Swapping side chains in a minibinder for acyl carrier protein

The target was a bacterial acyl carrier protein: MDLEKRVCEIVAEQLGLDISEVTPDKNLMEDLGADSLDVVDLVMAFEDEFGVKISDQDLSKIKTVKDVVEAIRLRS

The starting design was a helical minibinder of 75 residues: SYRERLKREIEGLFLKLYVLAMGLKREVEATGDEKVTKRFEDLAAAIRASRKEFAKGPTEELKRNLQDLVEIYQQ

The predicted pose of the binder on its target:
Amino acid sequence: MDLEKRVCEIVAEQLGLDISEVTPDKNLMEDLGADSLDVVDLVMAFEDEFGVKISDQDLSKIKTVKDVVEAIRLRS
Amino acid sequence: SYRERLKREIEGLFLKLYVLAMGLKREVEATGDEKVTKRFEDLAAAIRASRKEFAKGPTEELKRNLQDLVEIYQQ
Repeated sequence: MDLEKRVCEIVAEQLGLDISEVTPDKNLMEDLGADSLDVVDLVMAFEDEFGVKISDQDLSKIKTVKDVVEAIRLRS
Repeated sequence: SYRERLKREIEGLFLKLYVLAMGLKREVEATGDEKVTKRFEDLAAAIRASRKEFAKGPTEELKRNLQDLVEIYQQ
């Protein structure tokens, strides 16, 4: 399974974006328009999908889609 | 600068509130308890109102209000 691709799909679905707009280098808030509650919903969706727990420390470091992928990888 | 530091402090307080909101939402999902649901909805509304105030710029009053919210919801 391509974790990065799966994360991008979830981001696109949760934010109502076309998948072509979502790439690993995109900033969730600045580029994709997520507000802070969107980020909460996204993190919960990732936790449920991948069976991981994302900590406060992880959250403070997450800015891009790639940051999410790395956080999941470290916790899985 | 002072304003940038205040902004970062406020952003940190929002992160704490988001974690508290996640915990409440998980509890709602697990229990369906009406008191917990109300508590989550109140926190979510307070977060959205505070985001609106933050859009006008970081202030010491906003920081204090967010600190109070964190204390209330950590109980």

The site lay mostly on helices of the target. There, hydrophobic Leu37, Val40, Met44 and Leu59 sat alongside polar Ser36 and an acidic spread of Asp35, Asp38, Asp41, Glu47, Asp48 and Asp56. All structures and binding effects described here were computed, not measured. Each trial made one swap in the parent sequence, meaning the best design up to that point, and was judged against it.

Trial 1 made the swap Y18F in the binder's first helix, and the design ranked worse. Phenylalanine keeps the aromatic ring but lacks the hydroxyl, which suggests that the hydroxyl was useful. Neither version could be placed reliably on the target, so no particular contact could be blamed.

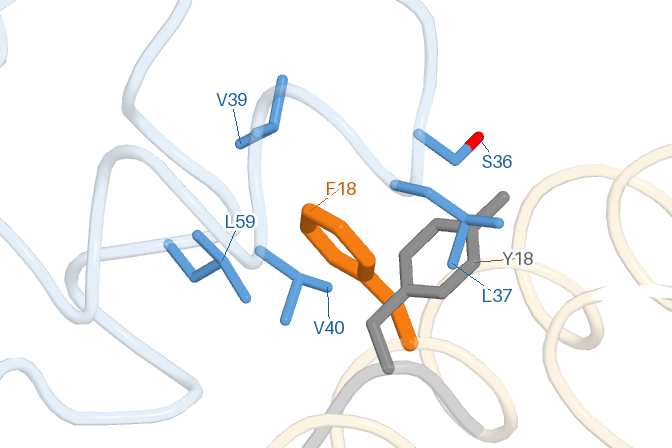
Y18F, with the old side chain in gray, the new one in orange, and target residues Ser36, Leu37, Val39, Val40 and Leu59 in blue. These views use one predicted model apiece and draw its polar contacts as dashes; the description keeps to bonds found in a majority of the models.

In trial 2, R48I on the second helix lowered predicted affinity. The binding geometry was uncertain before and after, though giving up a positive charge is a plausible cost against such an acidic target.

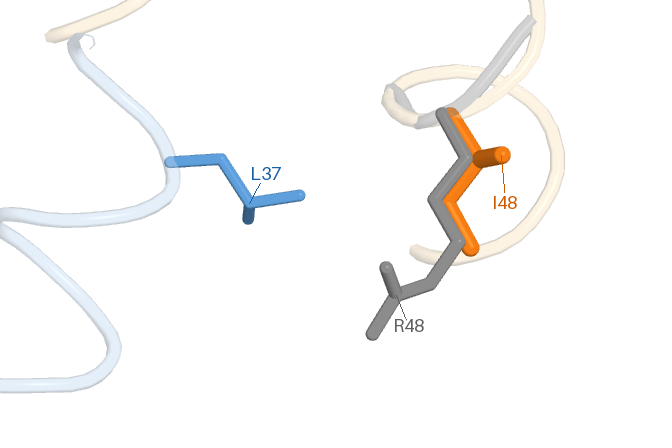
R48I near target Leu37, with the old binder overlaid on the new pose.

Trial 3 tried R26H on the first helix, which underperformed in silico. Histidine is shorter than arginine and mostly uncharged, but there was still no dependable model of the complex to show whether that mattered.

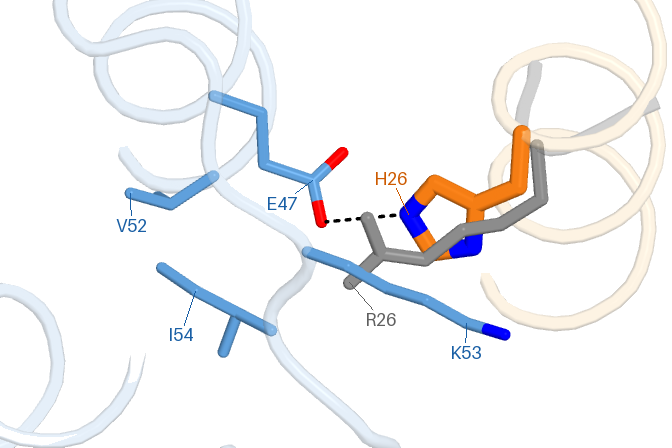
R26H with target Glu47, Val52, Lys53 and Ile54, the old binder superimposed on the new pose.

Trial 4 returned to the second helix with R48F, and predicted binding was weaker. The binder's placement remained unresolved. Both a branched and an aromatic hydrophobic residue had now fallen short of Arg48, hinting that its charge was worth keeping.

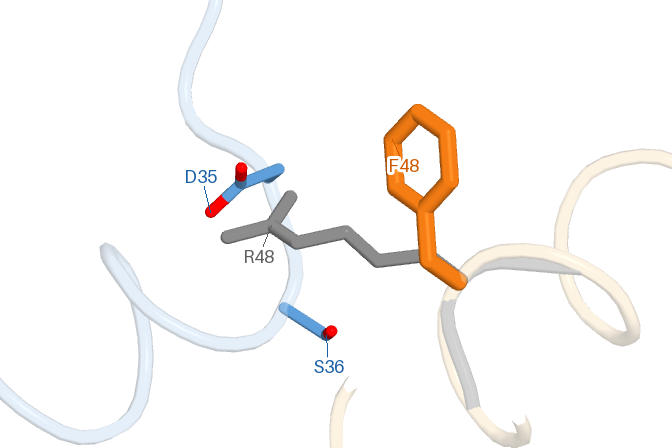
R48F beside target Asp35 and Ser36, with the old binder aligned to the new pose.

With M22K on the first helix in trial 5, predicted affinity rose. The binder now took up a well-defined position, in which its Lys22 lay against target Val40 and Met44 and formed a salt bridge with target Glu47. Lysine probably suited this spot because its carbon chain can cover hydrophobic surface, much as methionine can, while its charged tip reaches a nearby acid. M22K was carried forward.

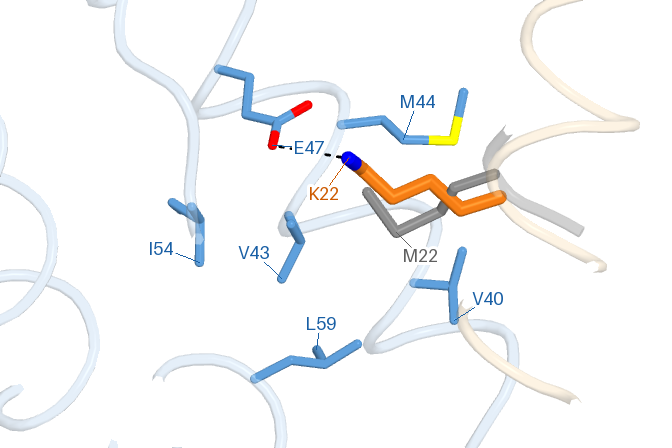
M22K among target Val40, Val43, Met44, Glu47, Ile54 and Leu59.

Trial 6, R5K near the start of the first helix, left predicted affinity about the same. Neither side chain made lasting contact with the target, and the charge was preserved. The parent sequence kept Arg5.

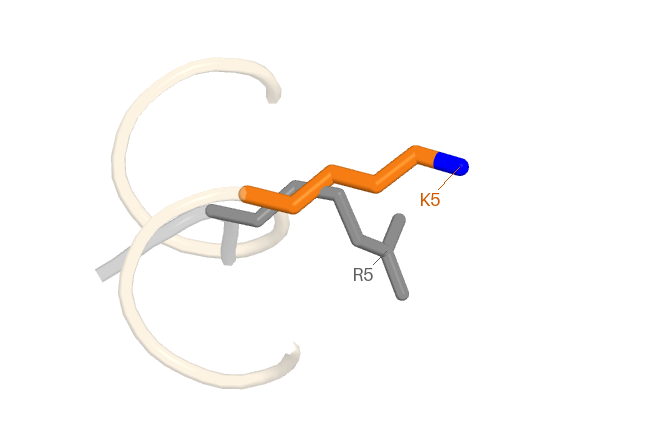
R5K, with no target residue near enough to draw.

Trial 7 put A44K on the second helix, and predicted affinity fell sharply. The binder's Ala44 had only grazed target Leu37, and with lysine there the complex lost its clear geometry. A long, charged side chain may have been hard to accommodate beside that leucine.

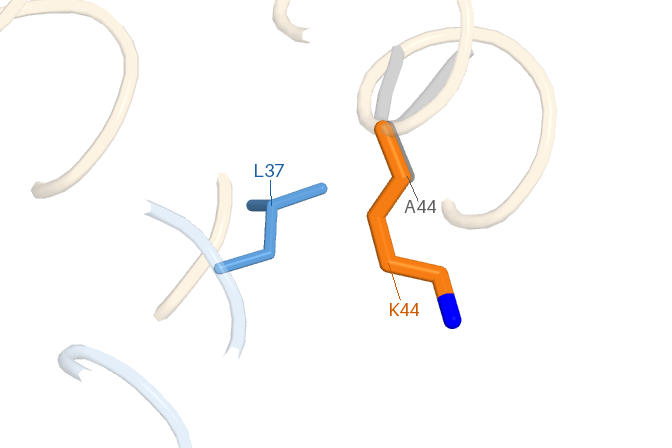
A44K next to target Leu37, with the variant overlaid on the earlier design's pose.

In trial 8, A21Y on the first helix ranked far worse. The binder's Ala21 had made glancing contact with target Leu37, whereas the tyrosine variant could not be positioned with confidence. One reading is that the large ring did not fit the way this parent sequence sat on the target.

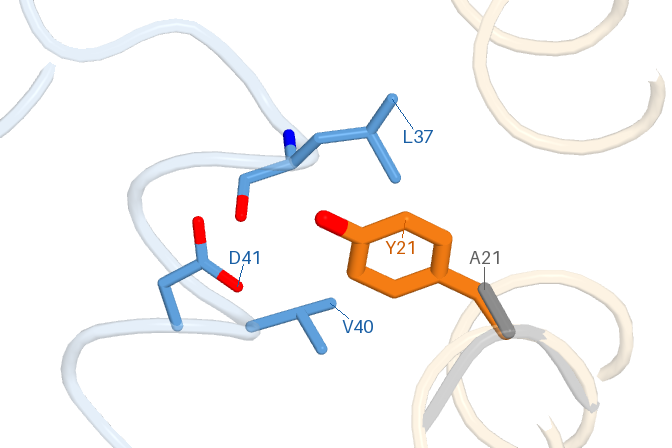
A21Y with target Leu37, Val40 and Asp41, the variant superimposed on the earlier design's pose.

Trial 9 introduced V19N on the first helix, giving what was expected to be a weaker binder. Valine and asparagine both rested against target Asp56, so the contacts did not explain the drop. Asparagine's poor fit to helices may have contributed.

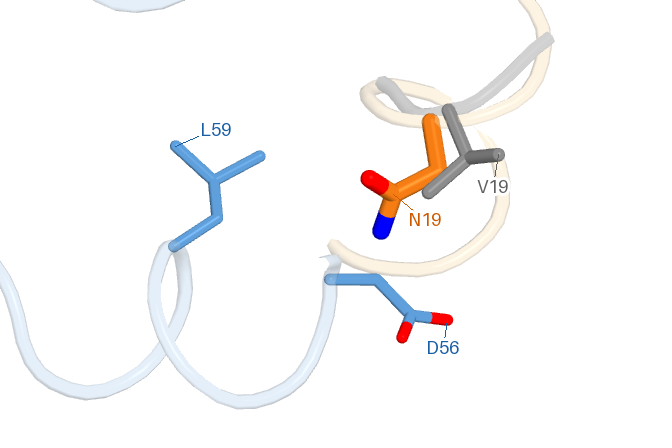
V19N alongside target Asp56 and Leu59.

Trial 10 reversed a charge on the second helix with R51D, and predicted binding was stronger. Arg51 had just brushed target Ser36, while Asp51 formed a hydrogen bond with it. Elsewhere on the binder, Tyr18 gained its own hydrogen bond to that serine, and Ala44 settled against target Leu37. A short hydrogen-bond acceptor seems to have let both helices seat more closely, despite adding negative charge. R51D joined M22K in the parent sequence.

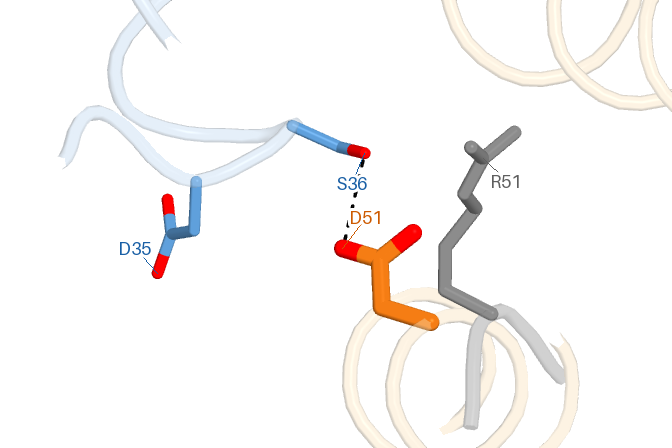
R51D with target Asp35 and Ser36.

Trial 11 tested A49E on the second helix, and the ranking was essentially unchanged. Neither residue engaged the target consistently, so the added charge probably had little to act on. The swap was not kept.

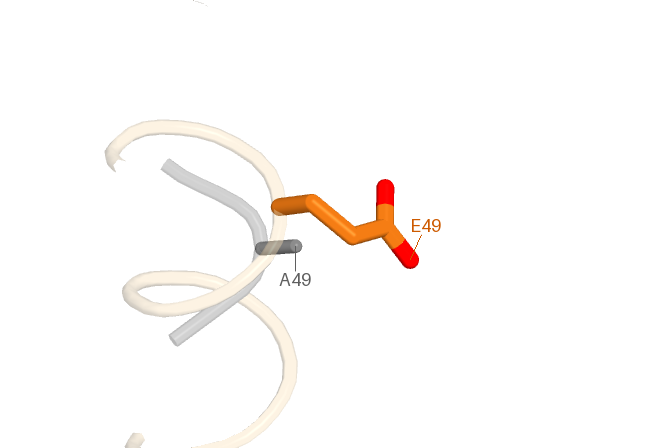
A49E, with no target residue within drawing range.

In trial 12, E29L toward the end of the first helix underperformed in silico. The binder's Glu29 had been close to target Asp48, an apparently unfavorable pairing of negative charges. Leucine removed that pairing and made only faint contact with target Met44. These contacts offered no clear reason for the decline.

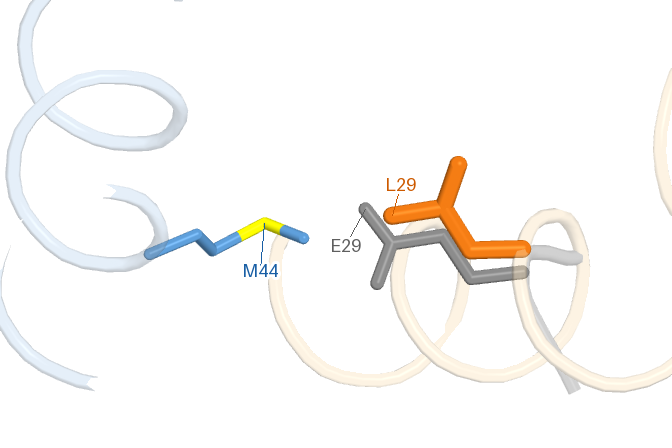
E29L near target Met44.

Trial 13 tried E29R at the same position, and predicted binding was much weaker. Arginine did form a salt bridge with target Asp48, but the binder's Lys22 lost its packing against target Val43. The new pairing may have come at the expense of the fit nearby, a reminder to look beyond the swapped residue.

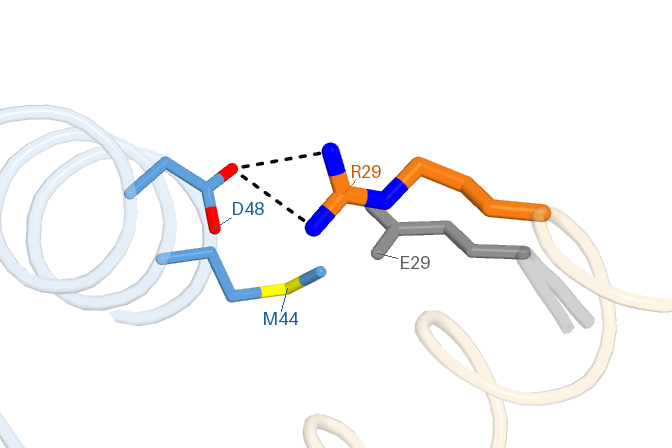
E29R with target Met44 and Asp48.

Trial 14 repeated R26H, now in the parent sequence carrying M22K and R51D, and predicted affinity dropped steeply. Here the binder's Arg26 had lain against target Met44, hydrogen-bonded to its backbone, and formed salt bridges with target Glu47 and Asp48. With histidine, no trustworthy arrangement emerged. It most likely lacked the reach and charge to do the same work.

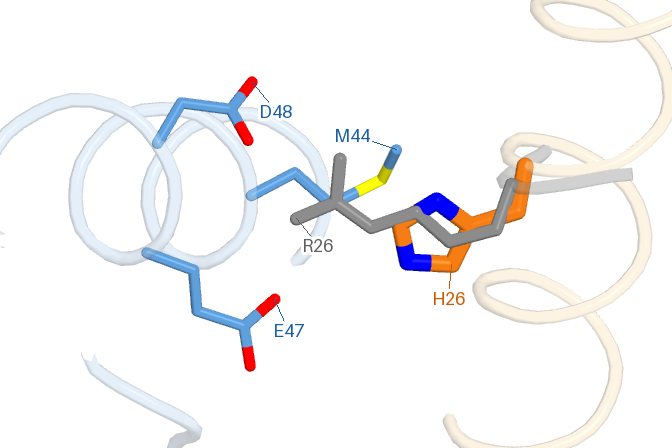
R26H beside target Met44, Glu47 and Asp48.

Trial 15 made K25A on the first helix, which ranked worse. The binder's Lys25 had paired with target Asp41 while leaning on target Met44. Alanine kept no stable contact, and the binder adopted a different pose. The lysine appears to have helped hold the helix in place by spanning hydrophobic and acidic surface.

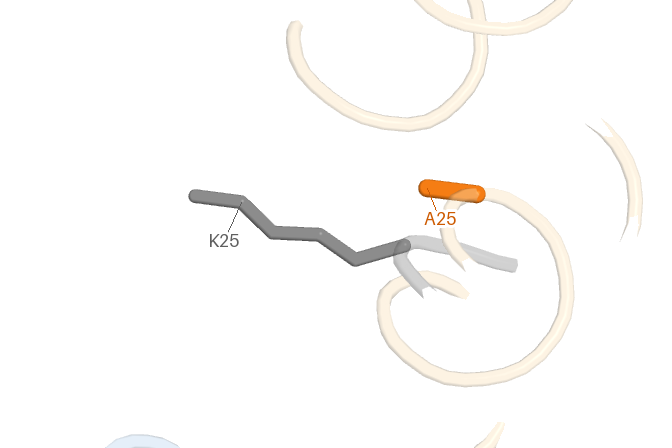
K25A, with the old binder overlaid on the new pose and no target residue close enough to show.

For E29D in trial 16, predicted affinity fell a long way. The shorter acid was no longer close to target Asp48 and only skimmed target Met44, while the binder's Lys25 lost its salt bridge to target Asp41. Hydrophobic, positive and shorter negative replacements had all done worse than Glu29. Perhaps glutamate supported the helix or oriented neighboring basic side chains, but its target contacts did not establish that.

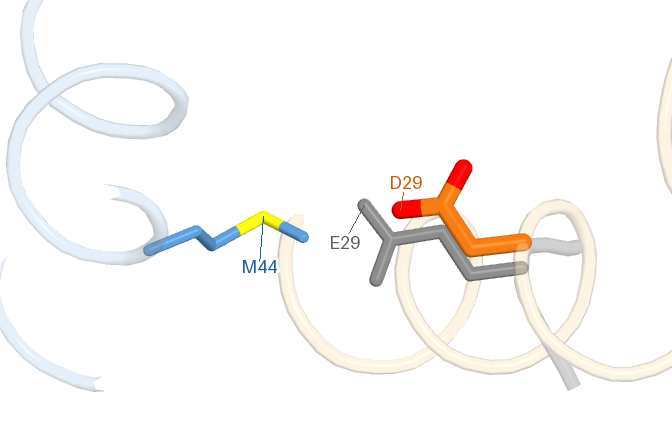
E29D next to target Met44.

Trial 17 revisited A21Y, and the variant outperformed the parent sequence by a wide margin in silico. Where Ala21 had lightly touched target Val40, Tyr21 packed against target Leu37, Val40 and Asp41 and hydrogen-bonded to that aspartate. The binder also gained packing from Tyr18 onto target Leu37, plus salt bridges from Lys22 to target Asp56 and from Arg48 to target Asp38. In exchange, its Leu15 came away from target Leu59 and Ser60, and its Lys22 from target Val43. The swap was kept.

This same swap had ranked far worse in trial 8, and the only difference between the two backgrounds was R51D. The hydrogen bonds to target Ser36 may have positioned the binder so that the ring could cover hydrophobic surface while its hydroxyl reached an acid.

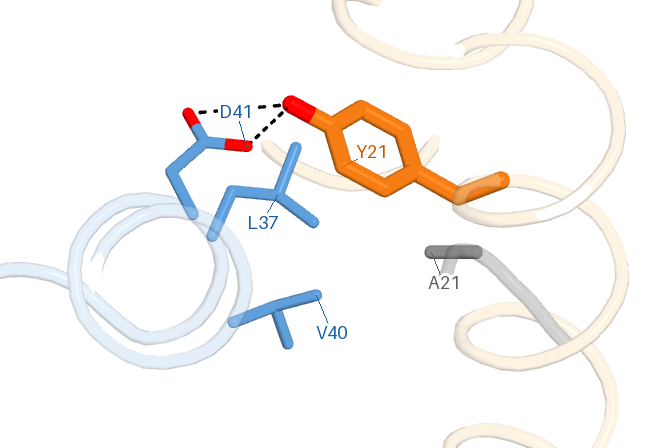
A21Y with target Leu37, Val40 and Asp41.

Trial 18 placed I47R on the second helix, and the result was expected to be a far weaker binder. Arginine still lay against target Leu37, as isoleucine had. However, the binder's Tyr18 lost its hydrogen bond to target Ser36 and its packing on Leu37, shifting onto target Asp56 and Leu59, and the binder's Lys22 lost its salt bridge to Asp56. A longer, charged residue at this hydrophobic contact seems to have disturbed the surrounding interface.

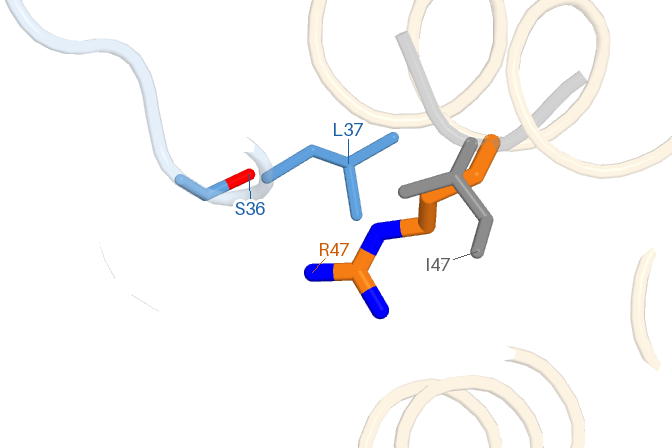
I47R near target Ser36 and Leu37.

The best design overall came from trial 17 and carried A21Y, M22K and R51D. It ranked far better than the starting design and had a confidently predicted interface.

Its sequence was: SYRERLKREIEGLFLKLYVLYKGLKREVEATGDEKVTKRFEDLAAAIRASDKEFAKGPTEELKRNLQDLVEIYQQ

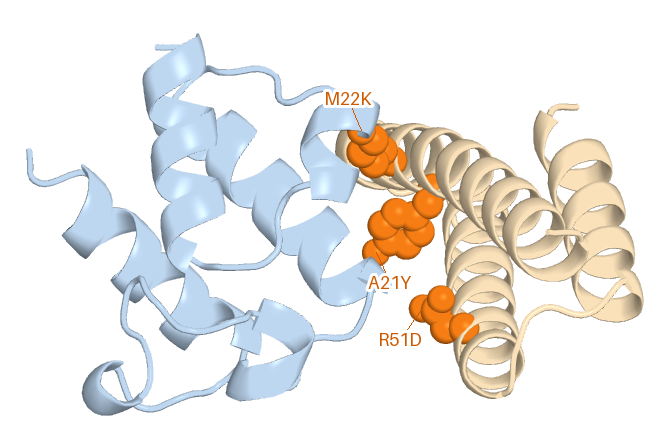
The whole final complex, with the target in pale blue, the binder in pale orange, and the side chains from A21Y, M22K and R51D as orange spheres.

The predictions favored a binder that covered the target's Leu37, Val40 and Met44 while pairing with the polar groups around them. Tyrosine did both at binder positions 18 and 21, packing on target Leu37 and Val40 and hydrogen-bonding to Ser36 and Asp41, respectively. Tyr21 was favored only once binder Asp51, a short acceptor for target Ser36, was present. Compact hydrophobic residues suited binder position 47, with isoleucine on target Leu37, and position 19, with valine against target Asp56.

Long, positive side chains carried the rest of the modelled interface. The binder's Lys22, Lys25 and Arg26 all rested on target Met44 while reaching Asp56, Asp41 and Asp48, respectively. Its Arg48 lay on target Leu37 and paired with Asp35 and Asp38.

The predictions argued against removing the basic side chains at binder positions 25, 26 and 48, dropping the hydroxyl at 18, putting asparagine at 19, or replacing Glu29 merely because it sat near another acid. Despite the target's acidity, they also disfavored new positive charges at binder positions 44 and 47, next to target Leu37. Positive charge was favored where the side chain could lie across hydrophobic surface and reach an acid without displacing its neighbors.